A tryptophan on a strand, near a proline and a lysine and close to a charged helix, is the landmark of this binding site. The target is F420H2 dehydrogenase subunit FpoO from unclassified Candidatus Methanoperedenaceae, possibly one domain of it, and the binder is a nanobody. All structures and outcomes here are computational predictions, with no assay behind them.

Target sequence: MADCDLCGVGRPTLCPVKVHDPRVKTQYPAGTWRNLSEECLNSCYEANVSKIPSDAKKCDLCGTRDEAMYKVDVSVPTFGEPYSRAETRAICESCLAACEESYNRRQAEKEEGHHH

Starting nanobody: QVQLVESGGGLVQAGGSLRLSCAASGRTVYIETMGWFRQAPGKERDIVAAIDWYSGITYYADSVKGRFTISRDNAKNTVYLQMNSLKPEDTAVYYCNADYVYAGGSGYGESWGQGTQVTVSS

This is the structural model for those sequences.
Amino acid sequence: MADCDLCGVGRPTLCPVKVHDPRVKTQYPAGTWRNLSEECLNSCYEANVSKIPSDAKKCDLCGTRDEAMYKVDVSVPTFGEPYSRAETRAICESCLAACEESYNRRQAEKEEGHHH
Amino acid sequence: QVQLVESGGGLVQAGGSLRLSCAASGRTVYIETMGWFRQAPGKERDIVAAIDWYSGITYYADSVKGRFTISRDNAKNTVYLQMNSLKPEDTAVYYCNADYVYAGGSGYGESWGQGTQVTVSS
């Protein structure tokens, strides 16, 4: 079990997303893997459709400061009732595009498995 | 357990051409990026060319732009490197590289081929 890189919640299955962290020296082609819960991946997919701007300066997935940021709402567990709360993350356009690719791959795989 | 198998290397005269192939086999994966690196004796392994699998966007080292072309065959999980106008400084072991997401679950990986020798004589 590993933690989601966006909300910090532990999950047995995580969805890989390749992002470009400007602080990491990169071989070409550049990229660093992040792991997202399915819930957070879905939230990133929906945010890529709605494109609600964020005033945040840094992307919460790759760390870039050089792109427009968009709001992504995630659910973070709390100790007491209601046992979760919404928090807002800021994700750059490039990372939302990477999440869309991962989301589409995940959905296609589910549909293939479902036909049995 | 993804294996990359290179082919197409060899000895060629300067000005000649070679075509390298690299096929991914084994466990089913979704390729993210495939490409070629090279290493000459006593030097570090350097990028030559790469392709983002789904977008088709290609990347080339400056030293090979206009002479080398990378392409892919999605159905075969295979990448190709067409090397034209070869020069003695292109002499190196060429390595295929891929990163990918495993099908049927979670996880990602990276694989390297064993390398294929390209020798360009003057």

Numbering is sequential along each chain, rather than by an antibody scheme. The tryptophan is target W33. All edits are to the binder, and each variant is made from and compared with the parent, the best design so far.

## Variant 1

Problem: How does Y30Q/T33I in CDR1 fare with S106G in CDR3?

Solution: The variant ranks far worse and cannot be placed reliably on the target. In the parent, Y30 hydrogen-bonds to target E109, T33 hydrogen-bonds to target K18, and S106 rests against target L14. Isoleucine cannot supply threonine's hydroxyl, though any of the edits could be responsible.

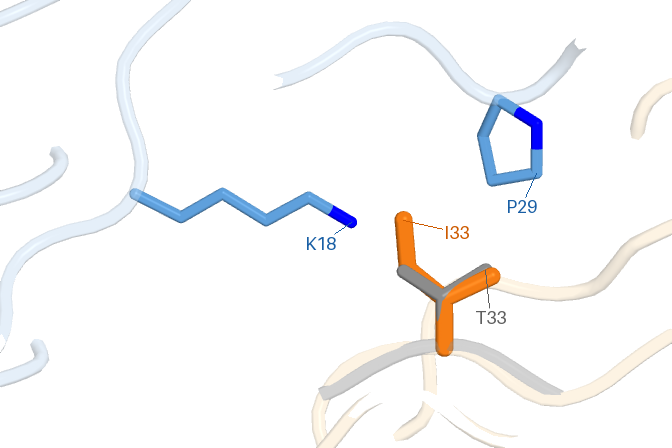
T33I laid onto the parent's pose near target K18 and P29, with the old side chain gray, the new one orange and target residues blue. The close-ups each come from a single predicted structure, whose polar contacts are dashed; the description keeps to bonds found in a majority of the models.

## Variant 2

Problem: What follows from E32P in CDR1 and D99E/G104D in CDR3?

Solution: Binding is predicted to be far worse, and the pose is uncertain. The parent's E32 and D99 form salt bridges with target R105 and K18, respectively. Proline removes one charge, glutamate lengthens the other side chain, and D104 adds an acid where the binder's backbone meets target E109. Each could be costly.

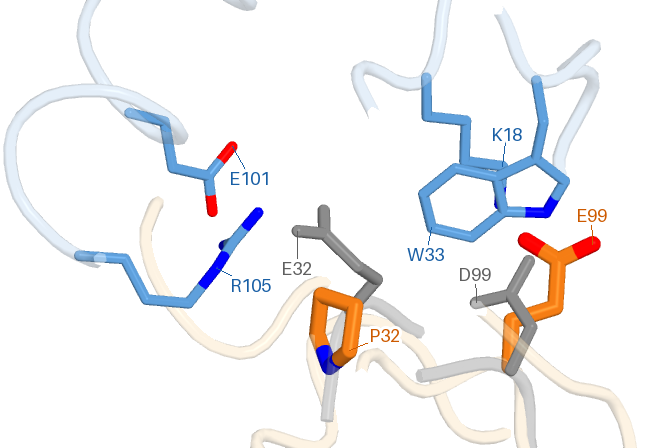
D99E and E32P laid onto the parent's pose, with target K18, W33, E101 and R105.

## Variant 3

Problem: What does D99Y do alone?

Solution: It is expected to reduce affinity sharply. No dependable pose emerges. Tyrosine gives up the salt bridge to target K18 and adds bulk beside target W33, a trade this parent apparently cannot absorb.

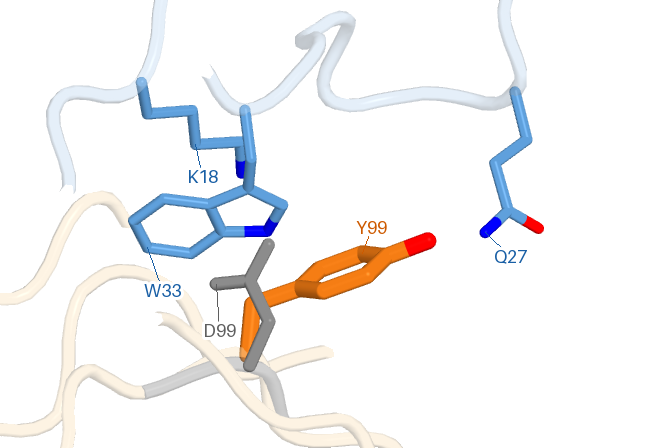
D99Y laid onto the parent's pose, with target K18, Q27 and W33.

## Variant 4

Problem: How does Y30M/E32D/Y108W compare?

Solution: It ranks far worse, without a trustworthy pose. Methionine cannot reproduce the hydroxyl of binder Y30, aspartate shortens the acid that reaches target R105, and tryptophan enlarges the CDR3 ring lying against target P16 and W33. Their effects cannot be separated.

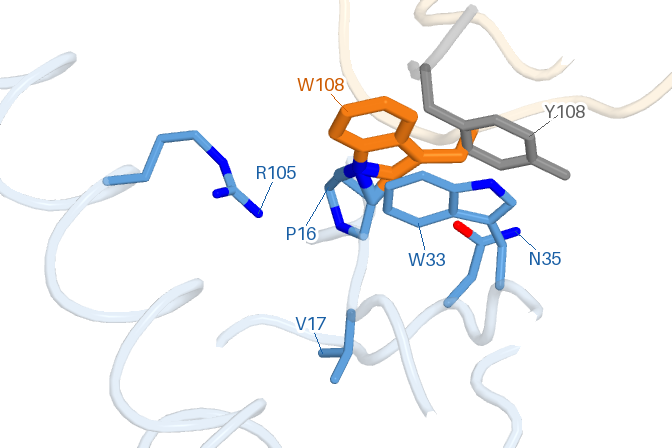
Y108W with target P16, V17, W33, N35 and R105.

## Variant 5

Problem: What happens with D52E in CDR2 and G105W/S106T in CDR3?

Solution: This is expected to be a far stronger binder, and it becomes the parent. Where G105 only grazed the target's helix, W105 nestles among target P16, W33, S102, R105, R106 and E109. It also hydrogen-bonds to target S102 and the backbone of P16. Binder T106 meets target T13 instead of L14, and the previously unengaged position 52 brushes target A30.

The pose shifts, bringing framework D46 and the backbone of I47 into hydrogen bonds with target Q27. A large ring bridging strand and helix plausibly explains much of the gain, but no variant isolates it.

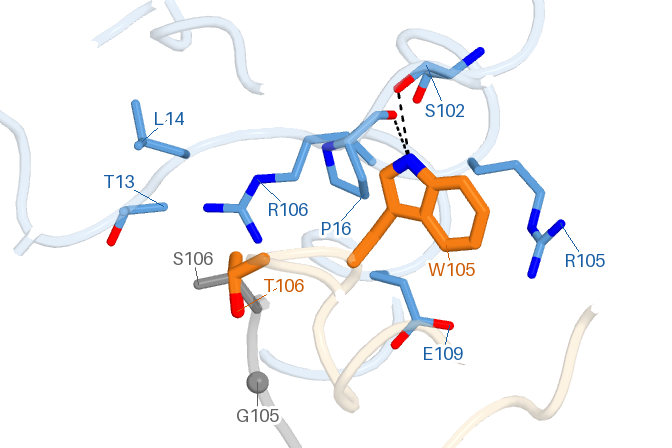
G105W and S106T, with the old binder laid onto the new pose, among target T13, L14, P16, S102, R105, R106 and E109.

## Variant 6

Problem: What is the effect of G107E in CDR3?

Solution: The variant is predicted to bind far worse. The parent's G107 makes a backbone-to-backbone hydrogen bond with target L14, whereas E107 only skims target L14 and P16. The framework's hydrogen bonds to target Q27 also disappear. Glycine's size or flexibility probably permits the close backbone approach.

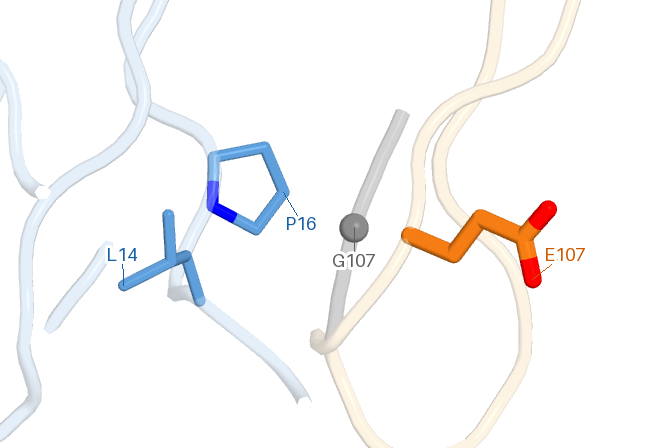
G107E with target L14 and P16.

## Variant 7

Problem: How does E32D fare on its own?

Solution: It is expected to enhance affinity and is carried forward. In this parent, E32 contacts target W33 but has no salt bridge. D32 keeps that contact and pairs with target K18, while binder T33 gains contact with target A30. The shorter acid seems to place its charge better for the lysine.

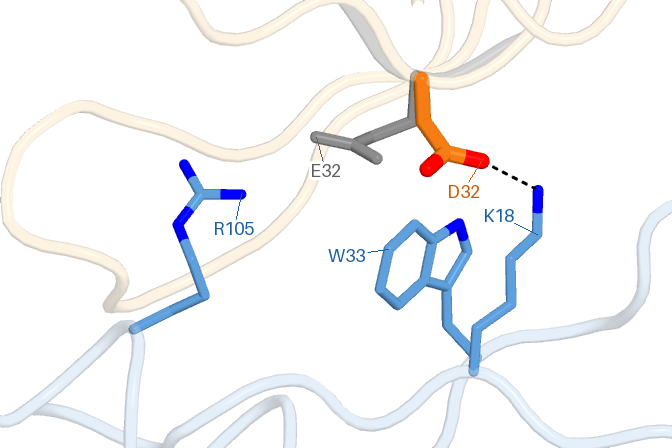
E32D with target K18, W33 and R105.

## Variant 8

Problem: What comes of Y30W/T33W in CDR1 with Y54P in CDR2?

Solution: The variant ranks far worse, and its placement is unresolved. The edits remove the hydroxyls with which binder Y30 and T33 can bond to target E109 and K18, and add bulk. Binder Y54 has no lasting contact, but proline could reshape its loop.

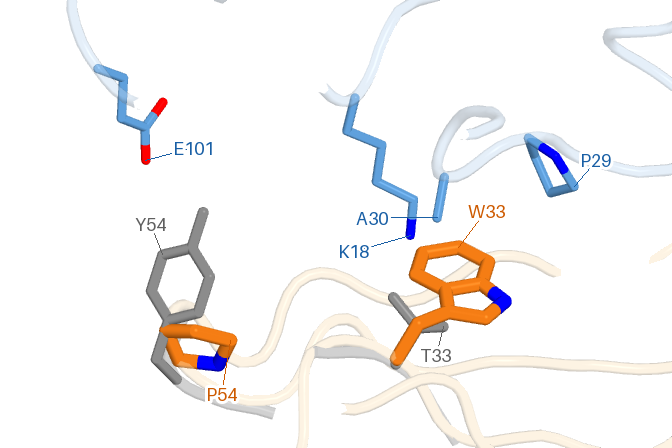
T33W and Y54P laid onto the parent's pose, with target K18, P29, A30 and E101.

## Variant 9

Problem: What does Y108M do?

Solution: It is expected to be a far weaker binder. Methionine touches target P16 and W33 just as tyrosine does, so the contacts do not explain the drop. A flat, rigid ring may fit these target rings better than a flexible chain.

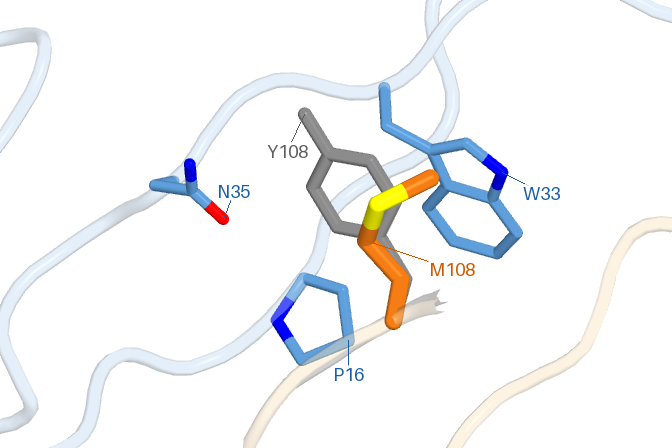
Y108M with target P16, W33 and N35.

## Variant 10

Problem: Where does Y30E/G104I/Y108V rank?

Solution: It ranks far worse, with no credible pose. Binder E30 brings a like charge toward target E109, and V108 lacks the ring that lies against target P16 and W33. Isoleucine may also crowd position 104, whose backbone bonds to target R106 and E109 in the parent.

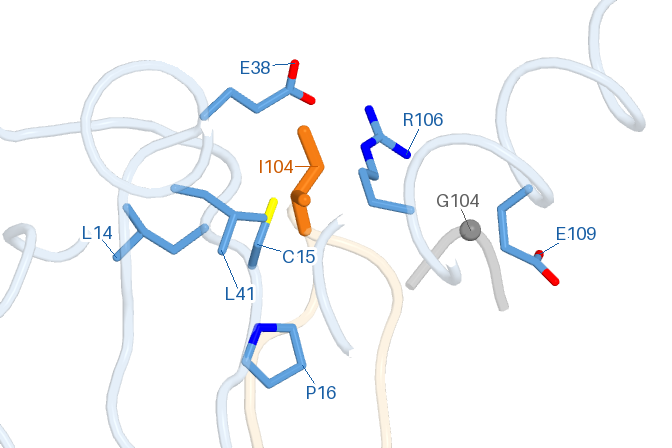
G104I laid onto the parent's pose, with target L14, C15, P16, R106 and E109 among the residues drawn.

## Variant 11

Problem: What results from Y30H/D32F/Y108H?

Solution: A large reduction in affinity is expected. Both histidines keep the tyrosines' partners: target E109 for position 30, and target P16 and W33 for 108. Binder F32 still meets target W33 but loses the K18 salt bridge, and binder I47 loses its backbone bond to target Q27. The missing charge is a reasonable suspect, though the smaller ring at 108 may matter too.

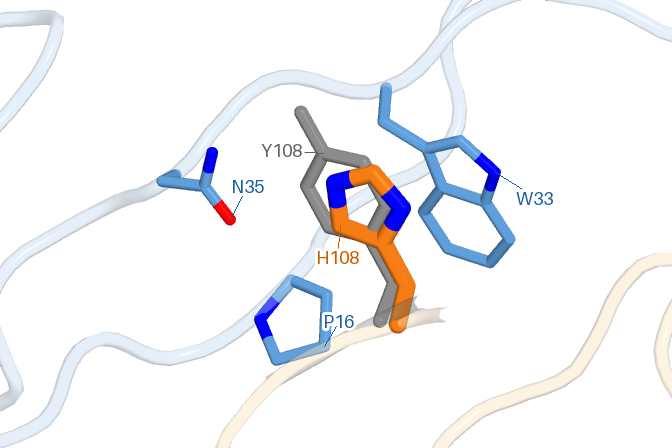
Y108H with target P16, W33 and N35.

## Variant 12

Problem: How does T28G/Y30I in CDR1 fare with D99Y?

Solution: The variant is predicted to bind better and becomes the parent. Binder position 28 stays clear of the target, while I30 gives up the hydrogen bond to target E109 and only brushes target R105. Y99 trades its K18 salt bridge for contact with target Y28 and T32, remaining against W33. Binder Y108 gains a hydrogen bond to the backbone of target W33 and contact with R34, while binder T33 loses its bond to target K18.

D99Y alone ranked far worse in variant 3, so context matters. Binder D32 now pairs with target K18, perhaps freeing position 99 to suit its aromatic neighbours. The shifted pose or accompanying edits could also explain the difference.

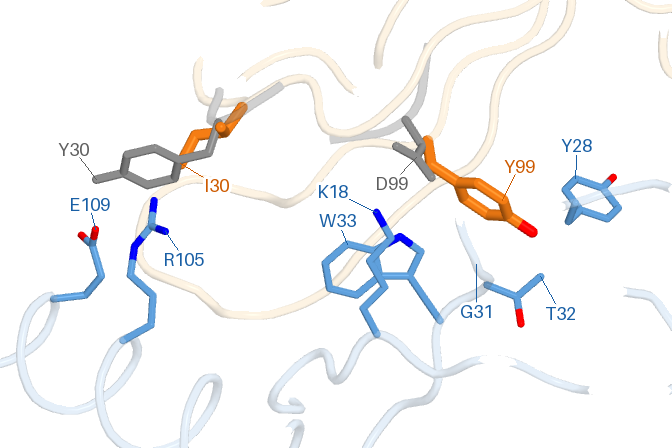
D99Y and Y30I with target K18, Y28, G31, T32, W33, R105 and E109.

## Variant 13

Problem: What follows from Y59L in CDR2 and V101T/G104T in CDR3?

Solution: The result ranks far worse and has no reliable pose. Leucine removes the ring covering target P29 and A30. Threonine puts a hydroxyl into valine's nonpolar contact with target P16 and W33, and adds branching where the binder's backbone bonds to target R106. Any of these might hurt.

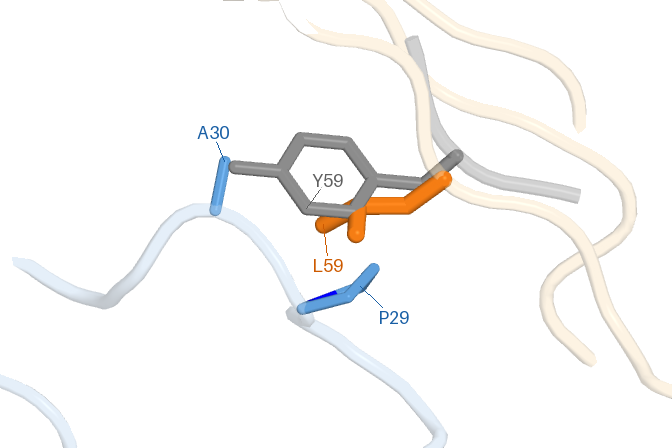
Y59L with target P29 and A30.

## Variant 14

Problem: How does D32W/T33D/Y108W perform?

Solution: It is predicted to bind far worse, and its position on the target is unclear. Binder W32 cannot form the salt bridge to target K18, and an acid at the lightly engaged position 33 apparently does not rescue the combination. Binder W108 also replaces a tyrosine fitted against target P16, W33, R34 and N35.

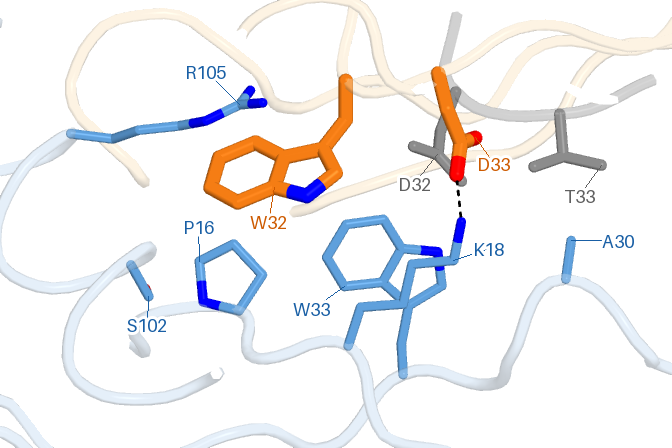
D32W and T33D with target P16, K18, A30, W33, S102 and R105.

## Variant 15

Problem: What do I30V/E52P/G104A do together?

Solution: They are expected to reduce affinity greatly. Binder V30 and P52 lose their predecessors' contacts with target R105 and A30, respectively, while A104 keeps the backbone bond to target R106. Elsewhere, binder W105 loses its bond to the backbone of target P16, and D32 sits less snugly against target K18. Small loop distortions may be unsettling these neighbours.

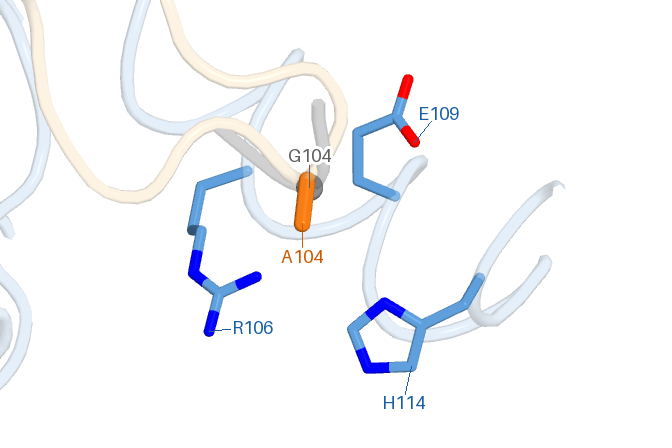
G104A with target R106, E109 and H114.

## Variant 16

Problem: Where does T33L/Y99Q/Y108H stand?

Solution: It ranks worse. Binder L33 only skims target A30, and Q99 retains target Y28 but loses T32 and W33. Binder H108 stays against target P16 and W33 and hydrogen-bonds to N35, but gives up R34 and the W33 backbone bond. Thinner coverage around the target's tryptophan is a plausible cause.

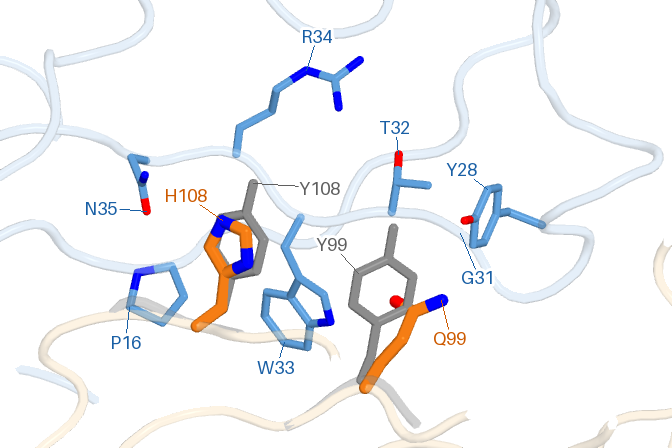
Y108H and Y99Q with target P16, Y28, G31, T32, W33, R34 and N35.

## Variant 17

Problem: What is the outcome of E52P/Y99R/Y108Q?

Solution: This is expected to be a much weaker binder, and no pose can be trusted. Both tyrosines that contact target W33 give way to flexible polar chains, and R99 may bring positive charge near target K18. Proline could additionally distort CDR2 beside target A30.

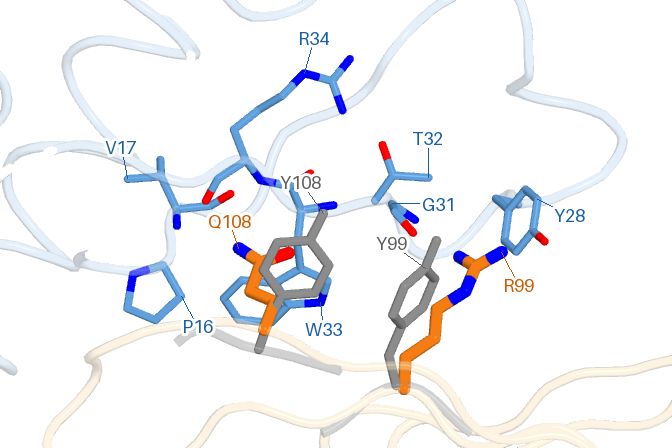
Y99R and Y108Q laid onto the parent's pose, with target P16, V17, Y28, G31, T32, W33 and R34.

## Variant 18

Problem: What does Y108S do?

Solution: It ranks far worse. Serine still touches target W33 and forms hydrogen bonds with N35, but loses target P16, R34 and the W33 backbone bond. As with methionine, the result suggests that tyrosine's broad ring matters, and the new polar contacts do not seem to compensate.

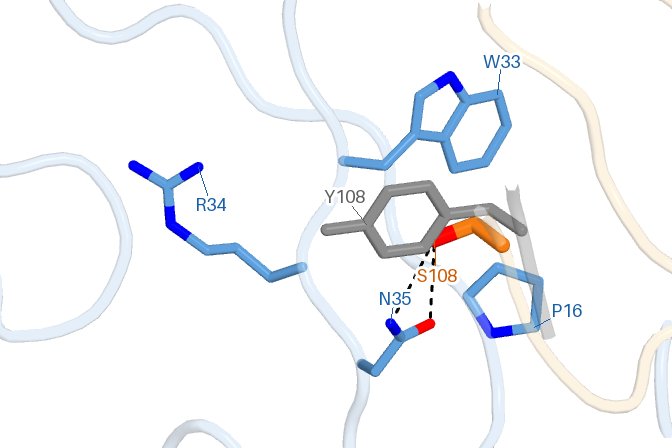
Y108S with target P16, W33, R34 and N35.

## Variant 19

Problem: How does Y59R/V101W/G107R compare?

Solution: Binding is predicted to be far worse, with no convincing placement. Binder R59 replaces the ring over target P29 and A30, and W101 may overfill the space beside target P16 and W33. Binder R107 removes the glycine that bonds to the backbone of target L14, echoing variant 6, although it is not isolated here.

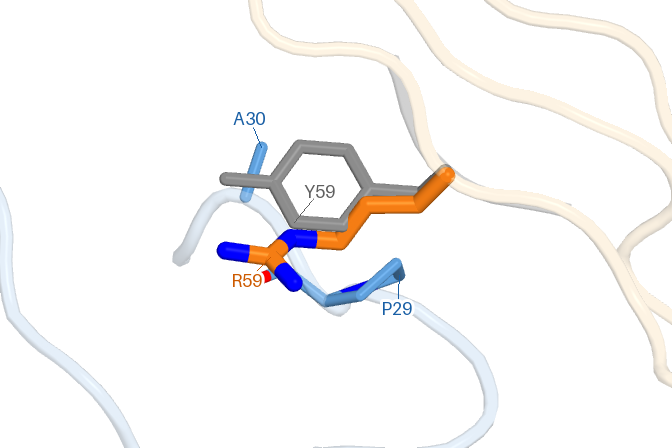
Y59R laid onto the parent's pose, with target P29 and A30.

## What the target wants

The best design is variant 12, which carries T28G/Y30I/E32D/D52E/D99Y/G105W/S106T. It ranks far better than the start, and its interface is predicted with confidence.

Final nanobody: QVQLVESGGGLVQAGGSLRLSCAASGRGVIIDTMGWFRQAPGKERDIVAAIEWYSGITYYADSVKGRFTISRDNAKNTVYLQMNSLKPEDTAVYYCNAYYVYAGWTGYGESWGQGTQVTVSS

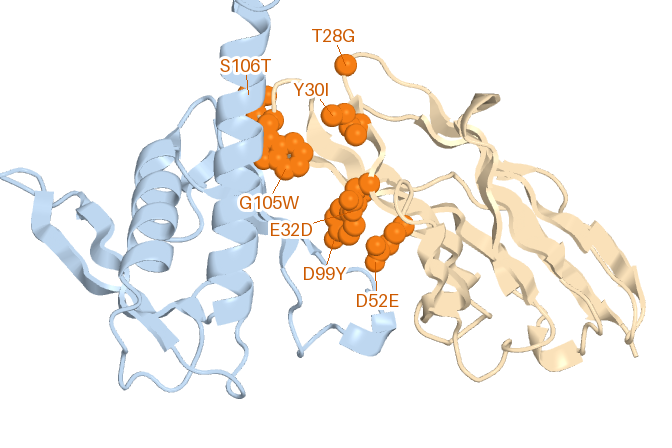
The whole final complex, with the target pale blue, the binder pale orange and side chains that differ from the start as orange spheres.

The predictions favor surrounding target W33 with aromatic and nonpolar side chains from CDR3. Binder W105 spans the gap to the helix, V101 and Y108 lie against target P16 and W33, and Y99 reaches target Y28. They also favor a short acid at binder position 32 for target K18, and glycine at 107 for the backbone bond to target L14. Binder F37, I47, E52, Y59 and E110 complete the interface along target Q27 to A30, while binder T106 meets target T13.

The clearest things to avoid, based on single edits, are methionine or serine at binder 108 and glutamate at 107. Replacing binder G104, Y59 or V101 also ranks poorly, though only in combinations. Tyrosine at 99 is favored only in a design where D32 already pairs with target K18, so the predictions argue against leaving that lysine without an acidic partner.